Researcher: Which surface does this 91-residue minibinder cover? Its target is a chorismate mutase domain-containing protein from Fructilactobacillus lindneri.

Target: MSELNAWRTQIDEIDEQLLTLLHQRFKIAQEIARYKQHHQLPILNQGREMEVLQHVNLATTDASEQEHLSSIYQKIMAETRQSETDKGE

Starting binder: EETEEDEEERRQRRRRLELYQRLMLKFIAGAEEQFEEALREIGDPERLRIVLTEIFDNLARMYRIALEAGASEEILMKIARLMMRVAKALQ

The two are predicted to dock like this:
Amino acid sequence: MSELNAWRTQIDEIDEQLLTLLHQRFKIAQEIARYKQHHQLPILNQGREMEVLQHVNLATTDASEQEHLSSIYQKIMAETRQSETDKGE
Amino acid sequence: EETEEDEEERRQRRRRLELYQRLMLKFIAGAEEQFEEALREIGDPERLRIVLTEIFDNLARMYRIALEAGASEEILMKIARLMMRVAKALQ
Repeated sequence: MSELNAWRTQIDEIDEQLLTLLHQRFKIAQEIARYKQHHQLPILNQGREMEVLQHVNLATTDASEQEHLSSIYQKIMAETRQSETDKGE
Repeated sequence: EETEEDEEERRQRRRRLELYQRLMLKFIAGAEEQFEEALREIGDPERLRIVLTEIFDNLARMYRIALEAGASEEILMKIARLMMRVAKALQ
């Protein structure tokens, strides 16, 4: 019986959930971008991104974990912005 | 009585705020660039007004978040000054 194998199985299950949530997040972001384009609204959201990172800041009391989570969320949002730019091109 | 654990907690809070303030500075710089780009690139007055209004609203949101997070007066003033510049351009 291996605790390492059990932990790896748990991580695999978590990764499946993360991938599902990320896919949903990208789909919603695409809908928002289409709505803004259709209504001729600008796509500028520095304040919203700062708000998301504040939620990350509040999610942990450990500065090292906050830095890692913030780096991850910055990448998620950067890829989301890139995906919106690549749309229709 | 303060303990070594209590002091470590204060260090962690200070460090987290420092890290977040560096991110705030990046977002402020990005908003300033978007403002300057809008002034350079948007010729249609109606479209410019729409974009500048959105930039102002985003800055107002950034100010509230910075205030709630306990950001320094320097950061709060940077946001406020940029908001005033955008508001003047909207006149």

Modeller: It covers a mostly helical stretch with adjoining loops. Target Met50 and Leu53 form a hydrophobic centre, flanked by Pro42 to Gly47 on one side and Thr61 to Glu67 on the other. The binder's first and second helices lie across it. All the structures and binding outcomes we discuss are computed, and none is measured.

Researcher: Does combining L19I, F27N and N58S damage the interface?

Modeller: No, predicted binding holds, and the starting design remains our reference for comparison. In the binder's first helix, Ile19 adds contact with target Ala63, while Asn27 keeps Met50 but loses the phenyl ring's contacts with Gln46, Glu49 and Leu53. In its second helix, Ser58 hydrogen bonds to the target's Gly47 backbone. Gains and losses may cancel.

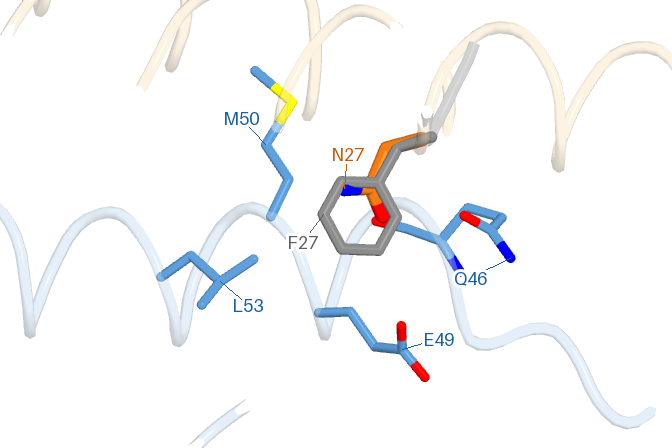
F27N is shown with the old side chain gray, the new one orange, and target Gln46, Glu49, Met50 and Leu53 blue. Only one of the repeated predictions is pictured each time, with dashes for its possible hydrogen bonds; the discussion ignores those that don't recur across predictions.

Researcher: How would you characterise the impact of R16F on the bound state?

Modeller: It is predicted to be destabilised, so the reference stands. Binder Arg16, in the first helix, hydrogen bonds to the target's Thr61 backbone and lies against Asp62, Ala63 and Gln66. A phenyl ring cannot donate that bond, which may be the problem, though the mutant cannot be placed reliably.

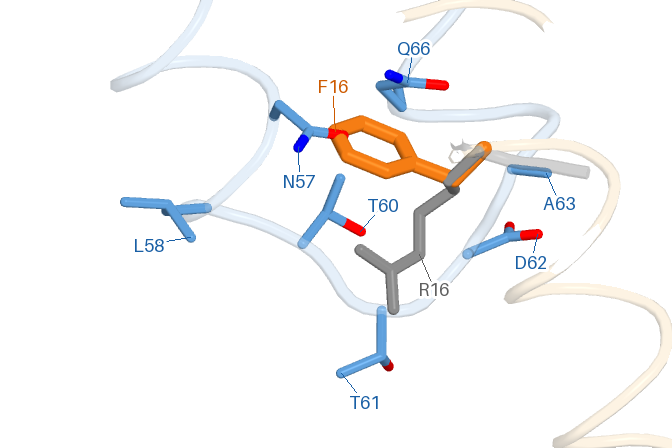
R16F is overlaid on the earlier design's pose, near target Thr61, Asp62, Ala63 and Gln66.

Researcher: Does N58S alone leave binding better or worse than the reference?

Modeller: Better, by prediction, and this mutant becomes the reference. Binder Asn58 only grazes target Leu44 to Gly47, whereas serine hydrogen bonds to Asn45 and the Gly47 backbone. Binder Glu54 also gains a bond to target Asn45. The shorter side chain probably fits closer to the main chain, and L19I and F27N together appear to offset that benefit in the earlier combination.

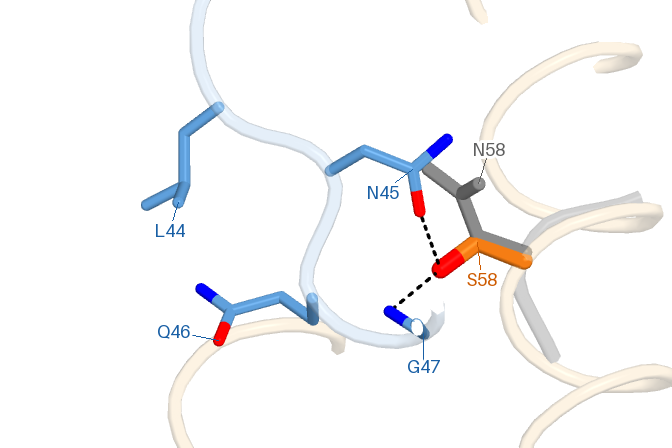
N58S is shown beside target Leu44, Asn45, Gln46 and Gly47.

Researcher: Is R16Q with F27R expected to increase affinity?

Modeller: No, a decrease is expected, and neither is kept. Binder Gln16 trades the target's Thr61 backbone for those of Asn57 and Thr60. Binder Arg27 bonds to target Gln46 and forms a salt bridge with Glu49, but loses Leu53 and approaches the target's positively charged Arg81. Binder Met62 also loses contact with target Met50. Repulsion and poorer central packing could be responsible, but the mutations' effects cannot be separated.

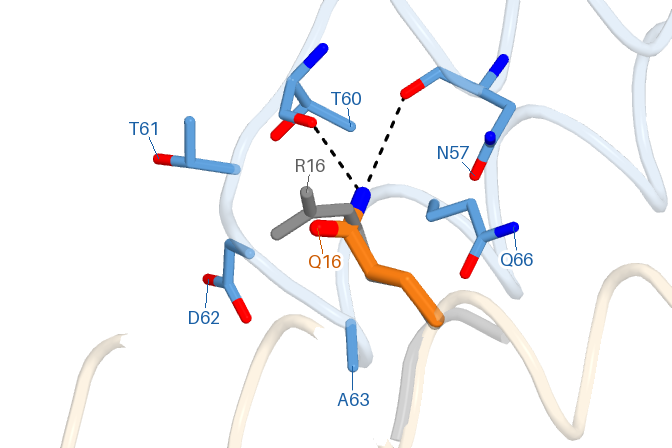
R16Q is shown with target Asn57, Thr60, Thr61, Ala63 and Gln66.

Researcher: Can you tell me whether Y20F damages the interface?

Modeller: It is predicted to benefit binding, and it is carried forward. Binder Tyr20, in the first helix, hydrogen bonds to target Gln54 and the Met50 backbone. Phenylalanine gives up those bonds and contact with Asn57, but nestles against target Met50, Gln54 and now Leu53. This largely nonpolar patch seems to favor a plain ring over a hydroxyl that must shed water to bind.

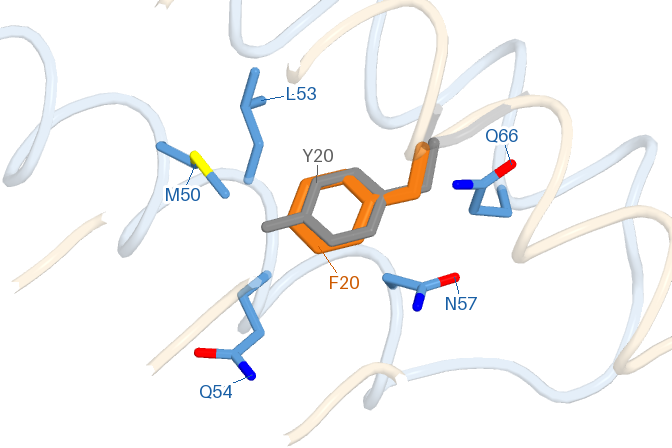
Y20F is shown against target Met50, Leu53, Gln54 and Asn57.

Researcher: What does R16K do to the bound state?

Modeller: The modelled complex is stabilised, making this the new reference. Binder Lys16 hydrogen bonds to the backbones of target Asn57 and Thr60 instead of Thr61, and adds packing against Asn57 and Asp62. Its flexible chain and compact charged tip plausibly suit these carbonyls. Glutamine reaches them too, in a mutant that fares worse, but F27R clouds that comparison.

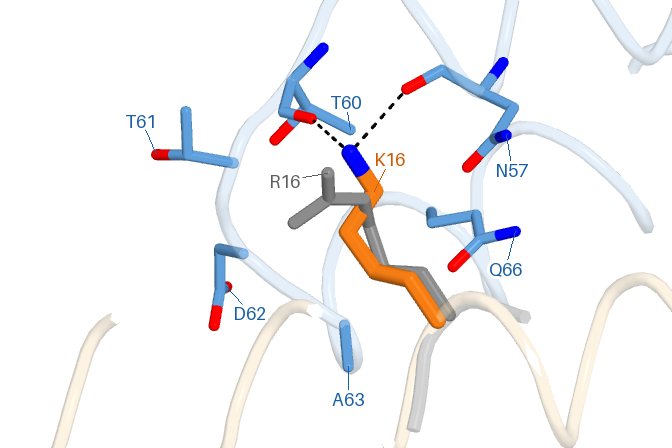
R16K is shown among target Asn57, Thr60, Thr61, Asp62, Ala63 and Gln66.

Researcher: Is binding better or worse with E46D?

Modeller: Neither; predicted binding is about equal, and the reference stays. Binder position 46, in the second helix, makes no lasting target contact with either acid, so shortening it presumably matters little.

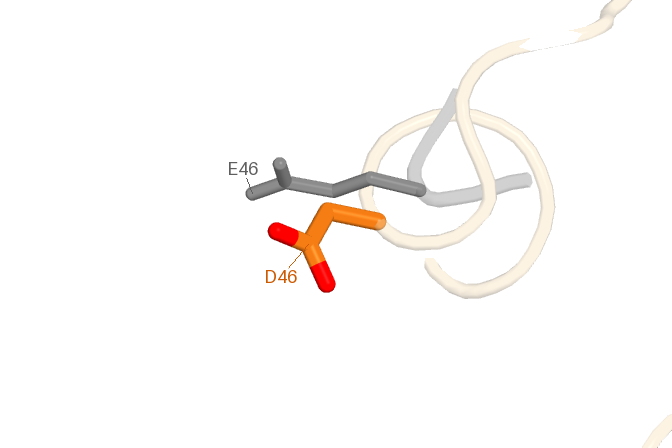
E46D is shown with no target residue near enough to draw.

Researcher: Should R61Q raise affinity?

Modeller: No change is expected, and it is not adopted. Binder Arg61, in the second helix, rests on target Gly47 and forms a salt bridge with Glu51. Glutamine keeps the Gly47 contact and hydrogen bonds to target Glu51 and the Arg48 backbone, apparently an even exchange.

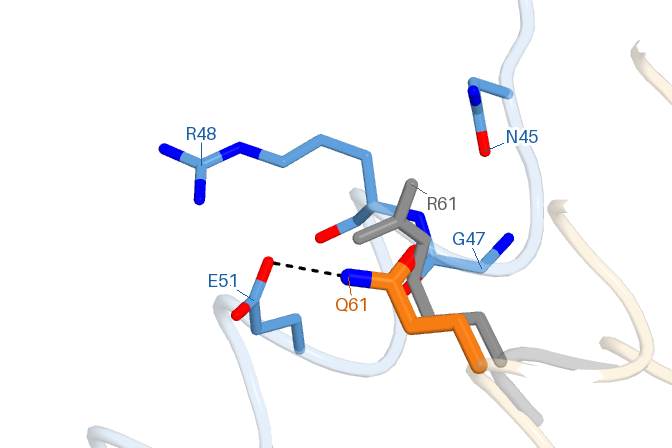
R61Q is shown with target Gly47, Arg48 and Glu51.

Researcher: Do E54F and I65R together harm the interface?

Modeller: Yes, predicted binding suffers greatly, and both are dropped. In the reference's second helix, Glu54 touches target Pro42, and Ile65 sits against target Met50, Glu51 and Gln54. The mutant has no dependable bound arrangement. A charge beside the hydrophobic centre or a bulky ring by the loop could each be disruptive, so neither can be singled out.

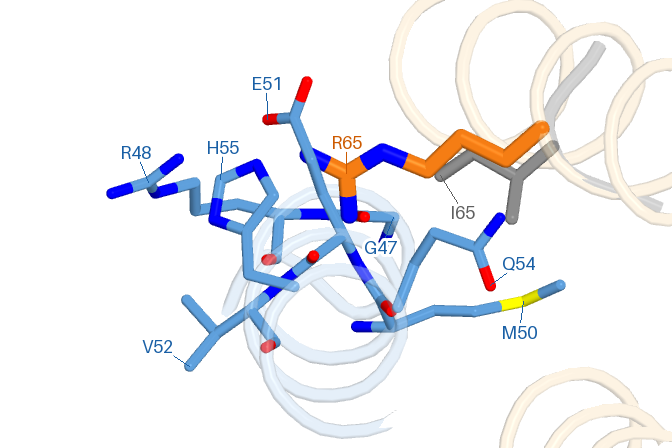
I65R is overlaid on the earlier design's pose, near target Met50, Glu51 and Gln54.

Researcher: How does A66I affect the bound state?

Modeller: Its predicted stability is essentially unaltered, so alanine stays. In the binder's second helix, Ile66 reaches target Met50, which alanine hardly contacts. However, binder Lys16 loses target Asp62 and binder Val51 loses target Pro42, perhaps cancelling the gain.

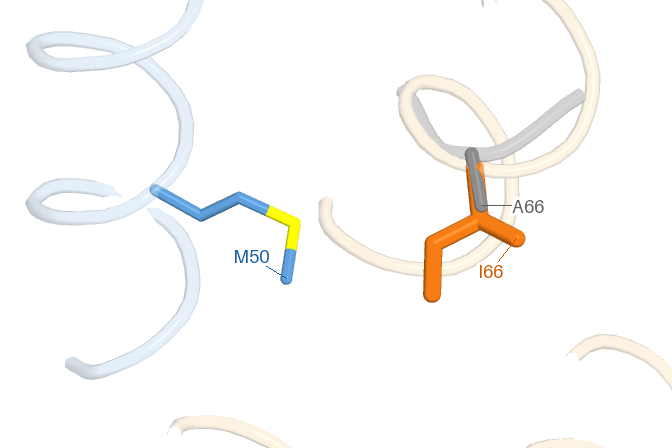
A66I is shown beside target Met50.

Researcher: Tell me whether Q12A leaves binding better or worse.

Modeller: Worse, as modelled, so glutamine is retained. Binder Gln12, in the first helix, hydrogen bonds to the target's Ala63 backbone. Alanine merely brushes Thr61 and has no side-chain donor, which suggests that this peripheral bond is useful.

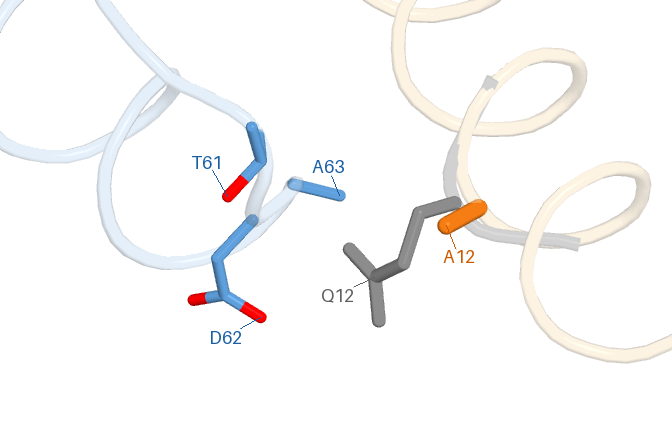
Q12A is shown near target Thr61, Asp62 and Ala63.

Researcher: Is R15N expected to increase affinity?

Modeller: No, it is expected to stay about level, and the reference is unchanged. Binder Arg15 leans on target Ala63 from the first helix, while asparagine scarcely reaches it. That packing seems more dispensable than the hydrogen bond to the same residue.

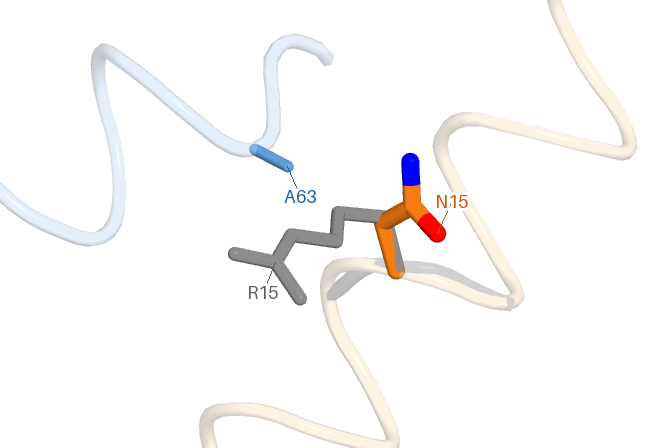
R15N is shown beside target Ala63.

Researcher: Would F20S damage the interface?

Modeller: Yes, a large loss of binding is predicted, so phenylalanine stays. Binder Phe20 covers target Met50, Leu53 and Gln54, and with serine no trustworthy placement emerges. Since tyrosine is workable and phenylalanine better, the position probably needs nonpolar bulk.

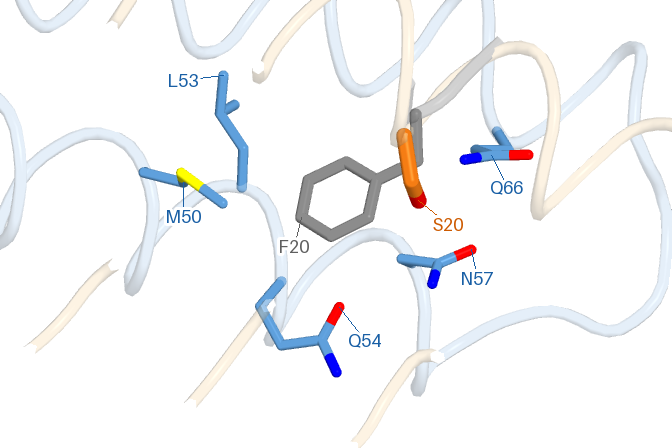
F20S is overlaid on the earlier design's pose, by target Met50, Leu53 and Gln54.

Researcher: How would you characterise the combined impact of F27L, E37D and E54D?

Modeller: The bound state is predicted to be stabilised, and all three enter the reference. Binder Leu27 retains target Glu49 and Met50 but loses Gln46 and Leu53. Binder Asp54 touches target Leu41 as well as Pro42, while position 37, in the binder's first helix, has no persistent contact before or after. These contacts do not clearly explain the gain or assign it to one mutation.

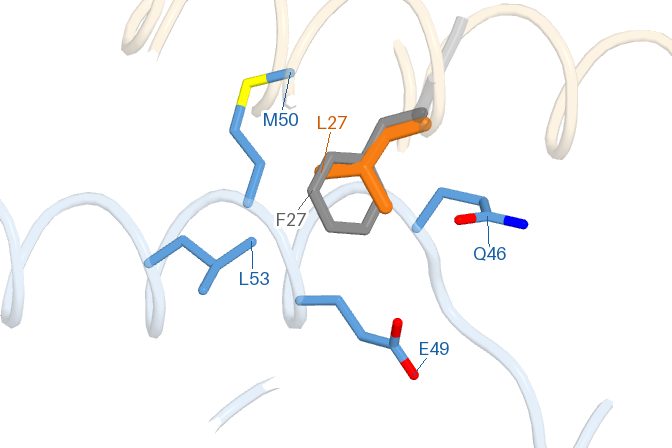
F27L is shown with target Gln46, Glu49, Met50 and Leu53.

Researcher: Does Q12Y bind better or worse than this reference?

Modeller: Worse, the prediction says, and it is discarded. Binder Tyr12 only skims target Thr61, Asp62 and Ala63, without glutamine's bond to the Ala63 backbone. Both a small and a large replacement lose that bond and fare worse, supporting its importance.

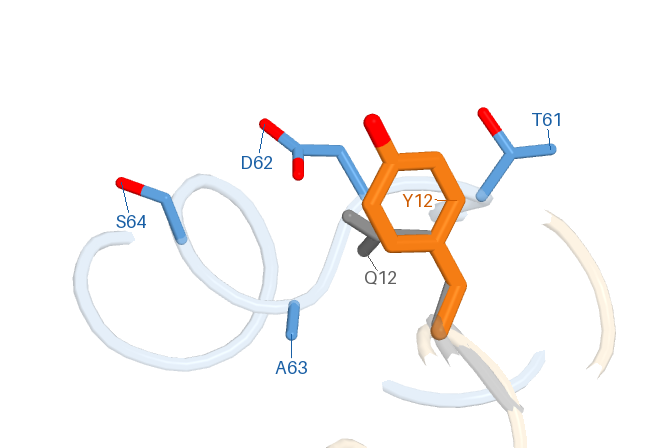
Q12Y is shown near target Thr61, Asp62, Ala63 and Ser64.

Researcher: Is R61Q expected to increase affinity in the present background?

Modeller: No, again no change is expected, and arginine remains. Binder Gln61 replaces the salt bridge to target Glu51 with hydrogen bonds to Glu51 and the Arg48 backbone. A neutral polar partner seems sufficient here.

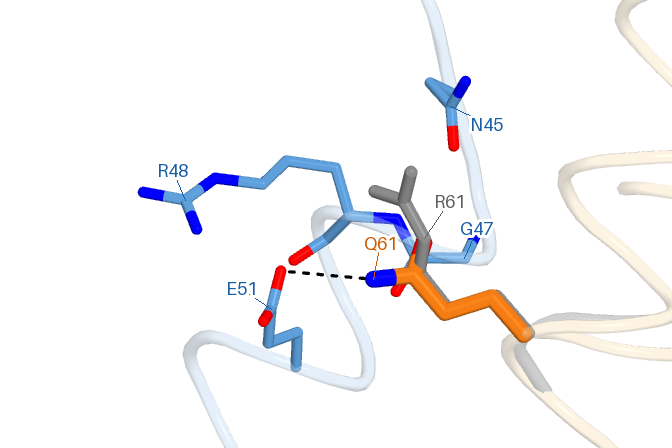
R61Q is shown beside target Asn45, Gly47, Arg48 and Glu51.

Researcher: Does L19I with G30S damage the interface?

Modeller: No, predicted binding benefits, and both are kept. Binder Ile19 adds target Ala63 to leucine's contacts with Gln66 and Glu67. Further along the first helix, binder Gly30 hardly meets target Gln46, whereas Ser30 packs against it and hydrogen bonds to it through both side chain and backbone. Binder Gln34 also gains a bond to Gln46. This polar network may help, but neither mutation appears alone.

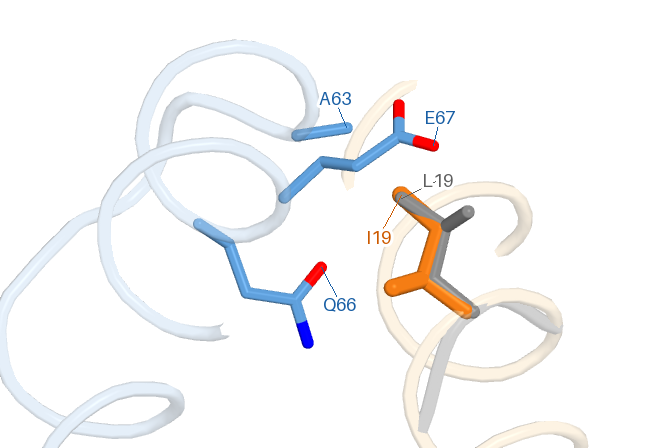
L19I is shown against target Ala63, Gln66 and Glu67.

Researcher: Which design is best overall?

Modeller: The one carrying R16K, L19I, Y20F, F27L, G30S, E37D, E54D and N58S. It is predicted to bind far better than the start, with a confidently modelled interface.

Its sequence is: EETEEDEEERRQRRRKLEIFQRLMLKLIASAEEQFEDALREIGDPERLRIVLTDIFDSLARMYRIALEAGASEEILMKIARLMMRVAKALQ

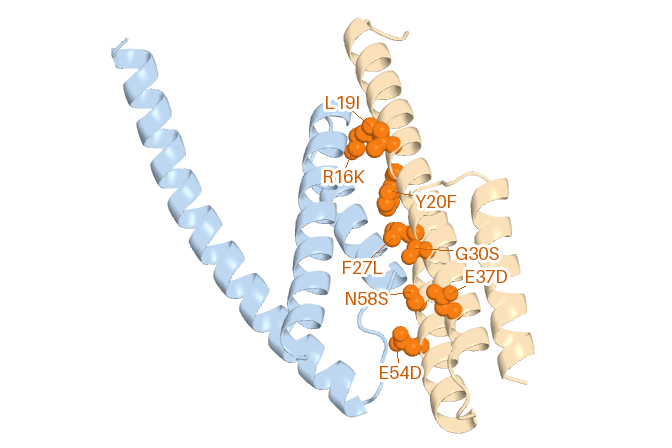
The final complex is shown with the target pale blue, the binder pale orange, and side chains that differ from the start as orange spheres.

Researcher: What does this target want from a binder?

Modeller: The predictions favor nonpolar cover over target Met50 and Leu53, supplied by binder Phe20 with Leu23, Met24, Leu27, Met62 and Ile65. Around it, they favor hydrogen bond donors that reach the target's backbone: binder Gln12 for Ala63, Lys16 for Asn57 and Thr60, and the small Ser58 for Gly47. Binder Ile19, Leu27, Ser30 and Asp54 are supported only in combinations, while positions 15, 46, 61 and 66 tolerate the replacements tried.

They disfavor a small polar residue at binder position 20, a phenyl ring at 16, and losing glutamine's bond at 12. The pairs R16Q with F27R and E54F with I65R are also best avoided; each introduces arginine beside the hydrophobic centre, though that is only a possible cause.